The target is Group-specific protein, or possibly one domain of it.

Target sequence: MAYRSDDYILLTTYYELLYTIEESLKYLDEIEKDFAKTEGDRIFNDLIHAFFHLETTHPLLLSIIENEHFAKTIRSFDQIFLSFDILAFYTFPSNHFQSFLTSYFIPEYRKWMDEIHACMRPYVIH

Starting minibinder sequence: MSAKEIIKRLLRFFKRLRKRLDKKGASEELKARYKKSFLEAAVKHYLKDDPEAQKEFEEILKKE

This is the structural model for those sequences.
């Protein structure tokens, strides 16, 4: 629809990006060690760009969703971004990379994403 | 990573963001708000200690 409001564009773009990130993380989690290093590096670079996109959108979202719990959850994104930097410290593929991704990062990202989705649901559901 | 490489990477990311906004039918006002927020995030994460790079990237974004 060519006449979508800016608020709807913000909400839907952000909502879609959260899922795209989750799918990319699942793909990294499923990559076998014999995958080419270049493919893993490309996906990881895409994730860096995606997290930066989330960061860019957060100030605009806070002007739409006036909810204290949402604001706290958005601010906790700094911990997610910091954890992603720690993951980048490990070289892909490696046991340390895979262990941190599987055992810590994906669970923490999903918890954060689920809280965000719950806050956003009233604004994206009719 | 050099400032030149960082700016090249940031510009590639901004063009991807603008393409997505254009596809969704974003207003010029929304695109301007995103440009401002993008610059602030770029300074925070990549250009914090490099005022010349900040100025260079800001000038590049004005053309977008």
């Amino acid at each position: 629809m060519a006449y979508r409001s800016d608020d709807y564009i913000l909400l839907t773009t952000y909502y879609e990006l959260l899922y795209t990130i989750e799918e990319s993380l699942k793909y990294l989690d499923e990559i076998e060690k014999d995958f080419a290093k270049t493919e893993g590096d490309r996906i990881f670079n895409d994730l860096i760009h995606a997290f930066f996109h989330l960061e860019t959108t957060h100030p605009l979202l806070l002007s739409i969703i006036e909810n204290e719990h949402f604001a706290k959850t958005i601010r906790s994104f700094d911990q997610i971004f910091l954890s992603f930097d720690i993951l980048a410290f490990y070289t892909f593929p490696s046991n340390h990379f895979q262990s941190f991704l599987t055992s810590y990062f994906i669970p923490e990202y999903r918890k954060w994403m689920d809280e965000i989705h719950a806050c956003m649901r009233p604004y994206v559901i009719h | 990573m050099s400032a030149k490489e960082i700016i090249k990477r940031l510009l590639r990311f901004f063009k991807r963001l603008r393409k997505r906004l254009d596809k969704k039918g974003a207003s010029e006002e929304l695109k301007a708000r995103y440009k401002k927020s993008f610059l602030e995030a770029a300074v925070k994460h990549y250009l914090k200690d490099d005022p010349e790079a900040q100025k260079e990237f800001e000038e590049i974004l004005k053309k977008e």

Every structure and every effect on binding described here comes from computation, not experiment.

The first trial puts phenylalanine in place of the binder's Tyr34, and the predicted effect is detrimental. Both rings pack against the target's Leu10, Thr56, Thr57 and Leu60, but only tyrosine can hydrogen-bond to Thr57. The hydroxyl therefore seems useful where the second helix meets this partly polar surface. The starting design remains the incumbent, the best so far.

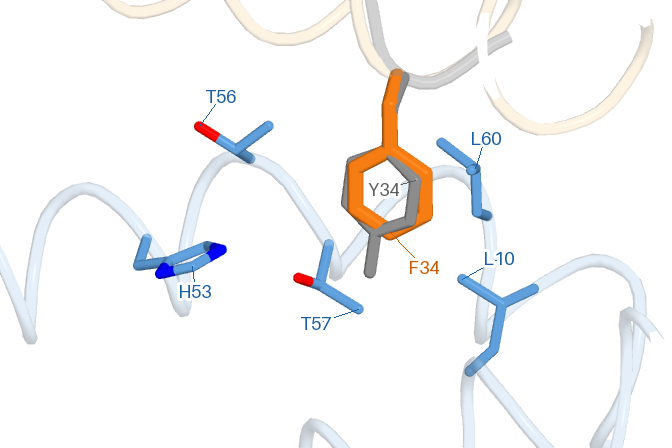
Phenylalanine in place of Tyr34 near target Leu10, Thr56, Thr57 and Leu60, with the old side chain gray, the new one orange and target residues blue. Here and below, any dashes link polar atoms that lie close in one sampled model; the description keeps to bonds found in a majority of the models.

With phenylalanine in place of the binder's Leu30, computed binding is much weaker. Leucine, early in the second helix, rests against the target's Asp6, Ile9 and Leu10. The variant has no reliable docked structure, so its contacts are unknown, but a rigid ring may fit this patch poorly.

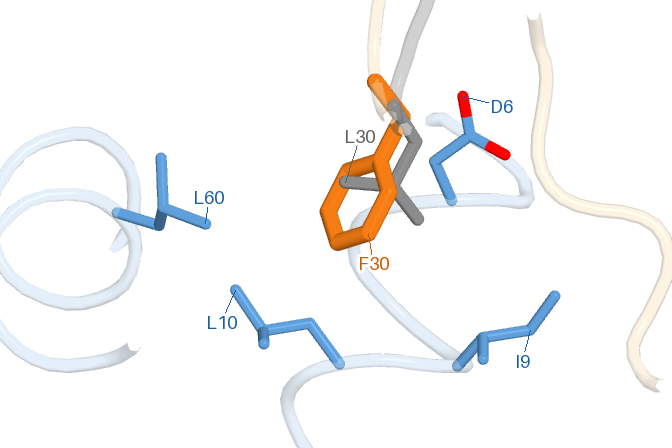
Phenylalanine in place of Leu30, beside target Asp6, Ile9 and Leu10.

For tryptophan in place of the binder's Ser37, the predicted interface is far worse than the incumbent's. Serine lies against the target's Thr56 and hydrogen-bonds to its backbone. Tryptophan cannot be placed with confidence, plausibly because it removes the hydroxyl and adds bulk where the helices approach closely.

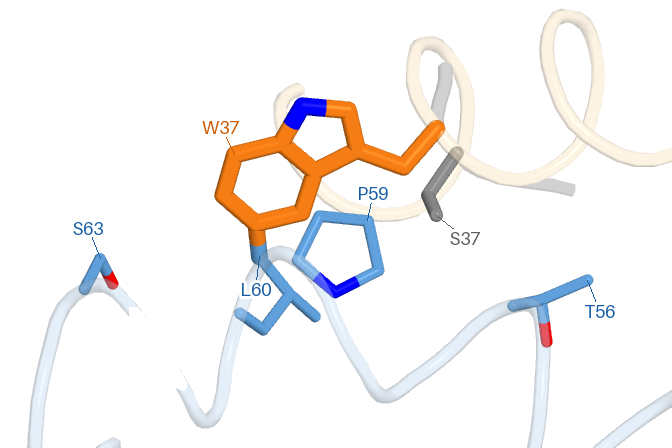
Tryptophan in place of Ser37, near target Thr56, Pro59 and Leu60.

With serine in place of the binder's Leu30, threonine in place of Arg33 and arginine in place of Ala41, the predicted outcome is a large loss. On the target, Leu30 covers the patch around Ile9, Arg33 touches Leu60 and hydrogen-bonds to Ser63, and Ala41 meets Phe52. The variant's position is uncertain, and no single mutation can be blamed.

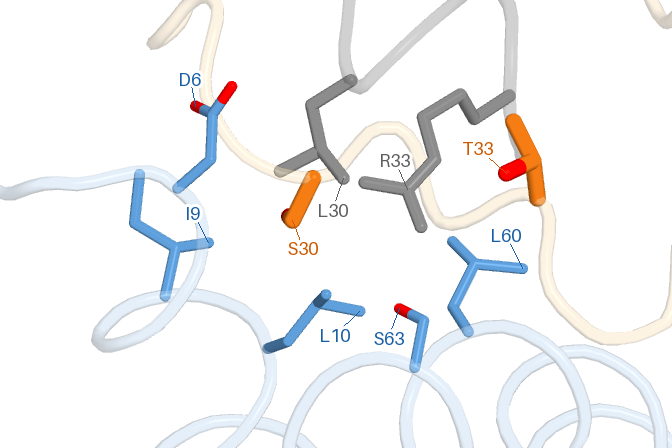
Serine in place of Leu30 and threonine in place of Arg33, overlaid on the earlier pose near target Ile9, Leu10, Leu60 and Ser63.

Looking at methionine in place of the binder's Leu30, the computed verdict is strongly unfavorable. Methionine is hydrophobic and flexible, yet no dependable model shows it taking over leucine's contacts with target Asp6, Ile9 and Leu10. Together with the phenylalanine result, this suggests that shape matters here as well as hydrophobicity.

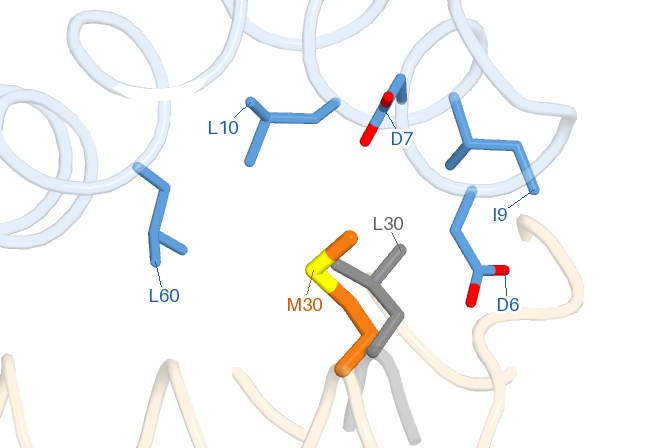
Methionine in place of Leu30, beside target Asp6, Ile9 and Leu10.

Arginine in place of the binder's Ala42 is predicted to be highly detrimental. Alanine's methyl group sits against the target's Phe52, and the arginine variant gives no trustworthy complex. A long, charged side chain probably lacks room beside that ring.

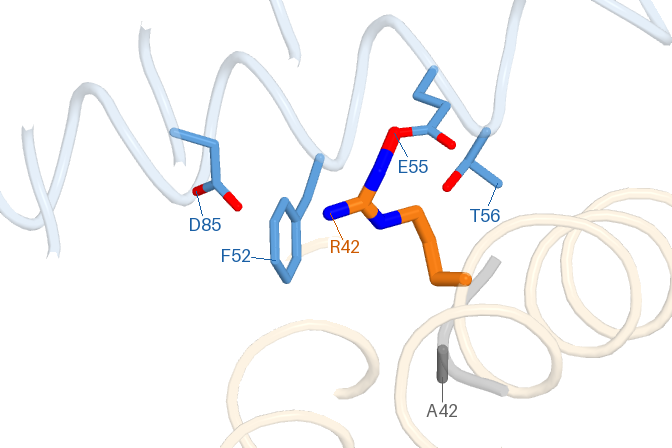
Arginine in place of Ala42, near target Phe52, Glu55 and Asp85.

With valine in place of the binder's Ser37, the calculation gives much weaker binding. Valine is only modestly larger, but it cannot make serine's hydrogen bond to the backbone of target Thr56, and the docking becomes uncertain. Both substitutions at this position point to a need for a small side chain with a hydroxyl.

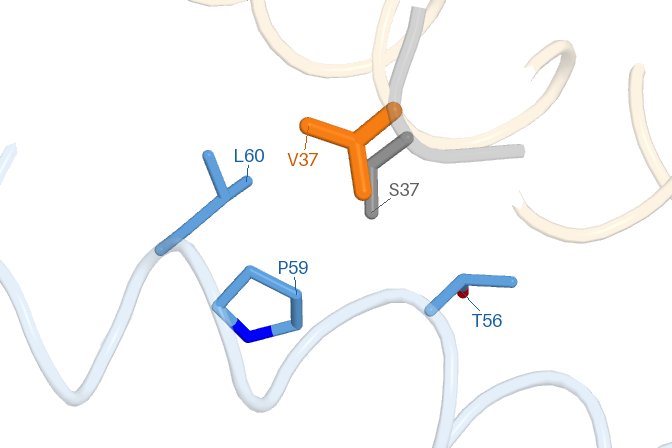
Valine in place of Ser37, near target Thr56, Pro59 and Leu60.

For valine in place of the binder's Ala42, the modelled interface is worse than the incumbent's. Alanine's contact with target Phe52 gives way to an unresolved arrangement. Valine has no charge, so crowding is the simplest explanation shared with arginine, although its branching also suits a helix less well.

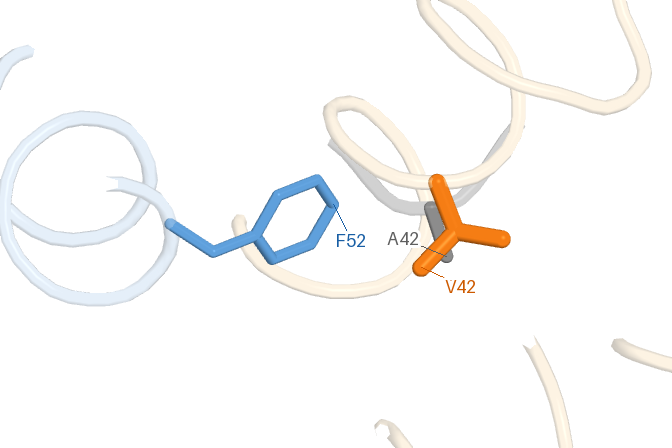
Valine in place of Ala42, beside target Phe52.

With tyrosine in place of the binder's Leu10, methionine in place of Phe13 and histidine in place of Ser27, the computed outcome is a loss. The first two original residues, on the first helix, touch target Phe52 and His49 respectively, while Ser27, in the loop, hydrogen-bonds to target Asp6. Without a credible bound structure, these effects cannot be separated.

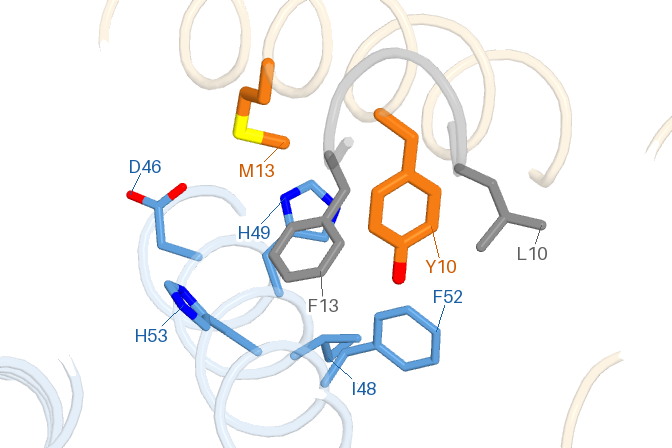
Tyrosine in place of Leu10 and methionine in place of Phe13, overlaid on the earlier pose near target His49, Phe52 and His53.

Looking at tyrosine in place of the binder's Ala42, the predicted verdict is very unfavorable. A ring might seem a natural partner for target Phe52, but no convincing complex emerges. Three chemically different replacements, all larger, now suggest that this space accommodates little beyond a methyl group.

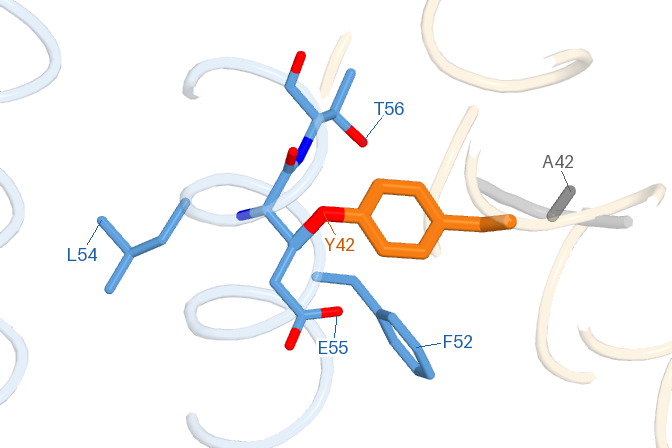
Tyrosine in place of Ala42, near target Phe52, Glu55 and Thr56.

Glutamine in place of the binder's Lys24 is predicted to be beneficial. Lysine, at the end of the first helix, forms a salt bridge with target Glu16 but also lies close to the positive Arg4. Glutamine keeps the packing against target Ile9 and hydrogen-bonds to Thr13. The new bond and relief from repulsion apparently outweigh the lost salt bridge. This variant becomes the incumbent.

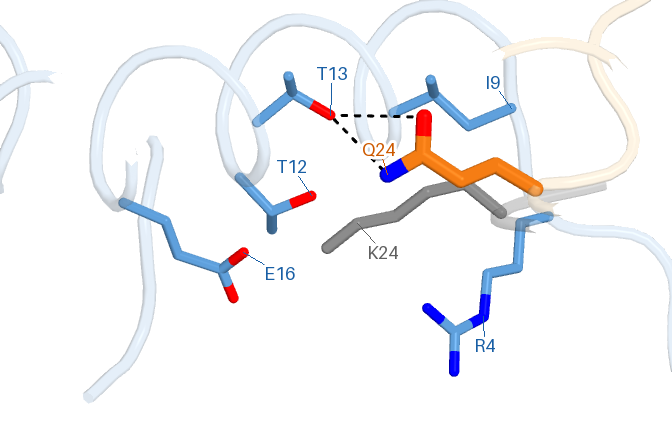
Glutamine in place of Lys24, among target Arg4, Ile9, Thr13 and Glu16.

With leucine in place of the binder's Arg33, computed binding is weaker. Leucine still touches target Leu60, but the hydrogen bond to Ser63 disappears, as does a contact the incumbent makes between binder Phe13 and target Phe52. The comparison does not establish which change matters.

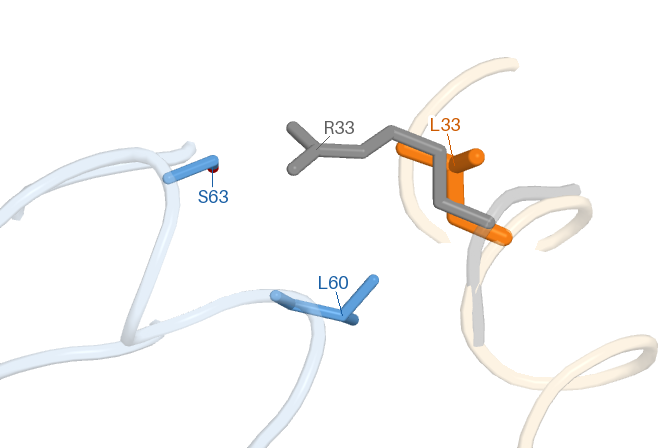
Leucine in place of Arg33, beside target Leu60 and Ser63.

For tyrosine in place of the binder's Phe38, the predicted interface is worse than the incumbent's. Either ring lies against target Phe52 and Thr56, and the added hydroxyl gains no hydrogen bond to the target. Binder Phe13 again loses touch with Phe52, so the extra polar group may disturb this hydrophobic cluster.

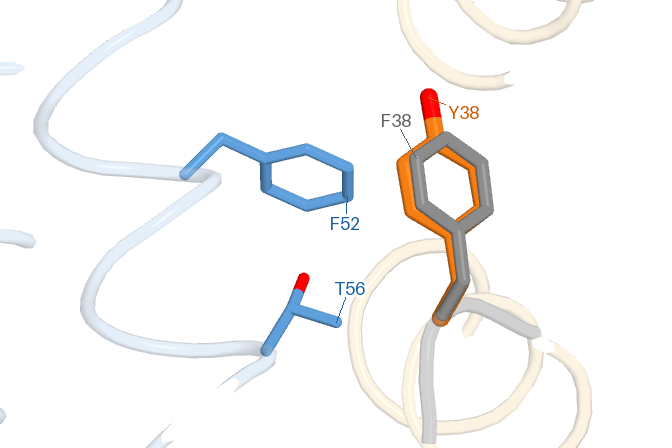
Tyrosine in place of Phe38, beside target Phe52 and Thr56.

With tryptophan in place of the binder's Phe13, aspartate in place of Leu17 and arginine in place of Tyr46, the predicted outcome is a large gain. The broader tryptophan ring retains target His49 and Phe52 and also reaches Ile48. Where leucine only packed against target His53, aspartate hydrogen-bonds to both His49 and His53, whose rings can donate to a carboxylate. Arginine replaces tyrosine's packing on target Phe52 with glancing contacts to Ile48, Phe52, Phe81 and Asp85.

Binder Tyr34 also changes partners, leaving target Leu10 and Thr57 to pack against and hydrogen-bond with His53. Better engagement of the histidines is a plausible explanation, but no mutation is tested alone. All three join Gln24 in the new incumbent.

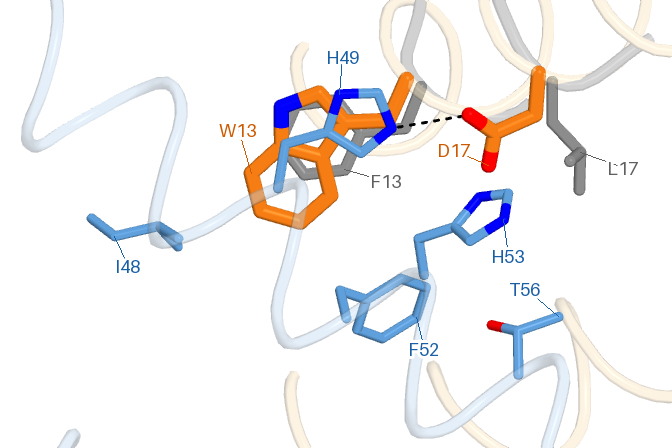
Tryptophan in place of Phe13 and aspartate in place of Leu17, near target Ile48, His49, Phe52 and His53.

Looking at isoleucine in place of the binder's Asp17, isoleucine in place of Leu30 and asparagine in place of His45, the computed verdict is strongly unfavorable. On the target, Asp17 bonds to both histidines, Leu30 touches Asp6 and Leu10, and His45 hydrogen-bonds to Glu55. Isoleucine cannot reproduce aspartate's bonds, but the variant's placement is doubtful and any of the mutations could be responsible.

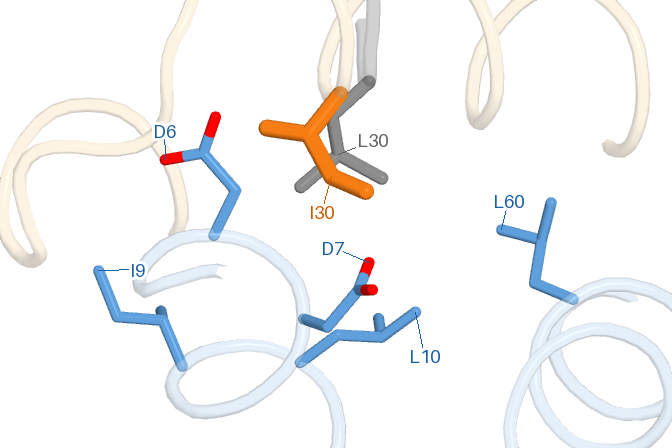
Isoleucine in place of Leu30, beside target Asp6, Ile9 and Leu10.

Alanine in place of the binder's Arg33 is predicted to be essentially inconsequential. It only grazes target Leu60 and loses the hydrogen bond to Ser63, while binder Asp17 loses its bond to target His53. Arginine's contacts thus appear dispensable in this design. The earlier setback with leucine may reflect leucine itself or the different incumbent. Arg33 is retained.

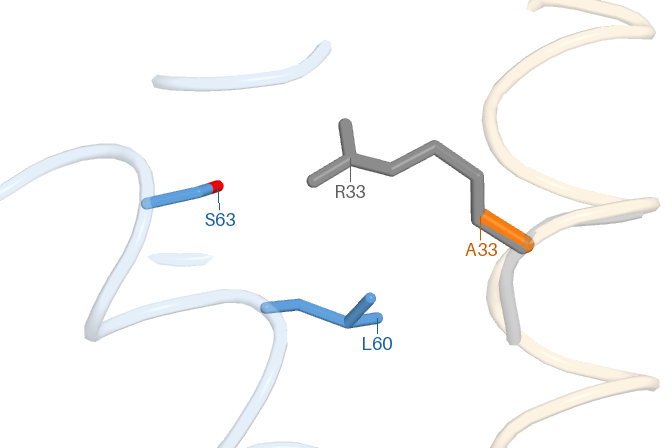
Alanine in place of Arg33, near target Leu60 and Ser63.

The best design overall carries Trp13, Asp17, Gln24 and Arg46. Its modelled complex is confident, and it is predicted to bind far better than the starting design.

Final sequence: MSAKEIIKRLLRWFKRDRKRLDKQGASEELKARYKKSFLEAAVKHRLKDDPEAQKEFEEILKKE

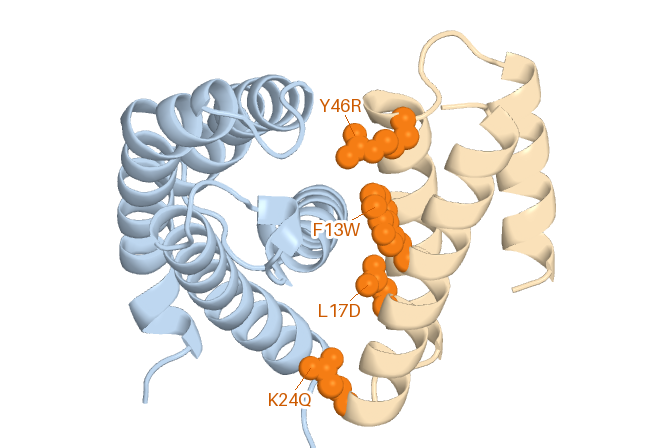
The final complex, with the target pale blue, the binder pale orange and side chains that differ from the start as orange spheres.

The predictions favor a binder that surrounds the target's Phe52 with nonpolar side chains, here Leu10, Trp13, Phe38 and Ala41, while keeping neighboring position 42 as small as alanine. Target His49 and His53 appear well served by hydrogen-bonding partners, binder Asp17 and Tyr34, although the support for Trp13, Asp17 and Arg46 applies only to the set. Also favored on the binder are leucine at 30 against target Asp6 and Leu10, serine at 37 against the backbone of Thr56, and neutral glutamine at 24 beside Thr13.

The model adds polar contacts that no trial isolates: binder Arg16 with target Asp46, Ser27 with Asp6, Lys44 with Glu55 and Asp78, and His45 with Glu55. Binder position 33 appears less demanding, though leucine fares poorly there. The predictions argue against extra bulk at binder positions 37 and 42, phenylalanine or methionine at 30, removing the hydroxyl at 34, adding one at 38, and placing lysine near the target's Arg4.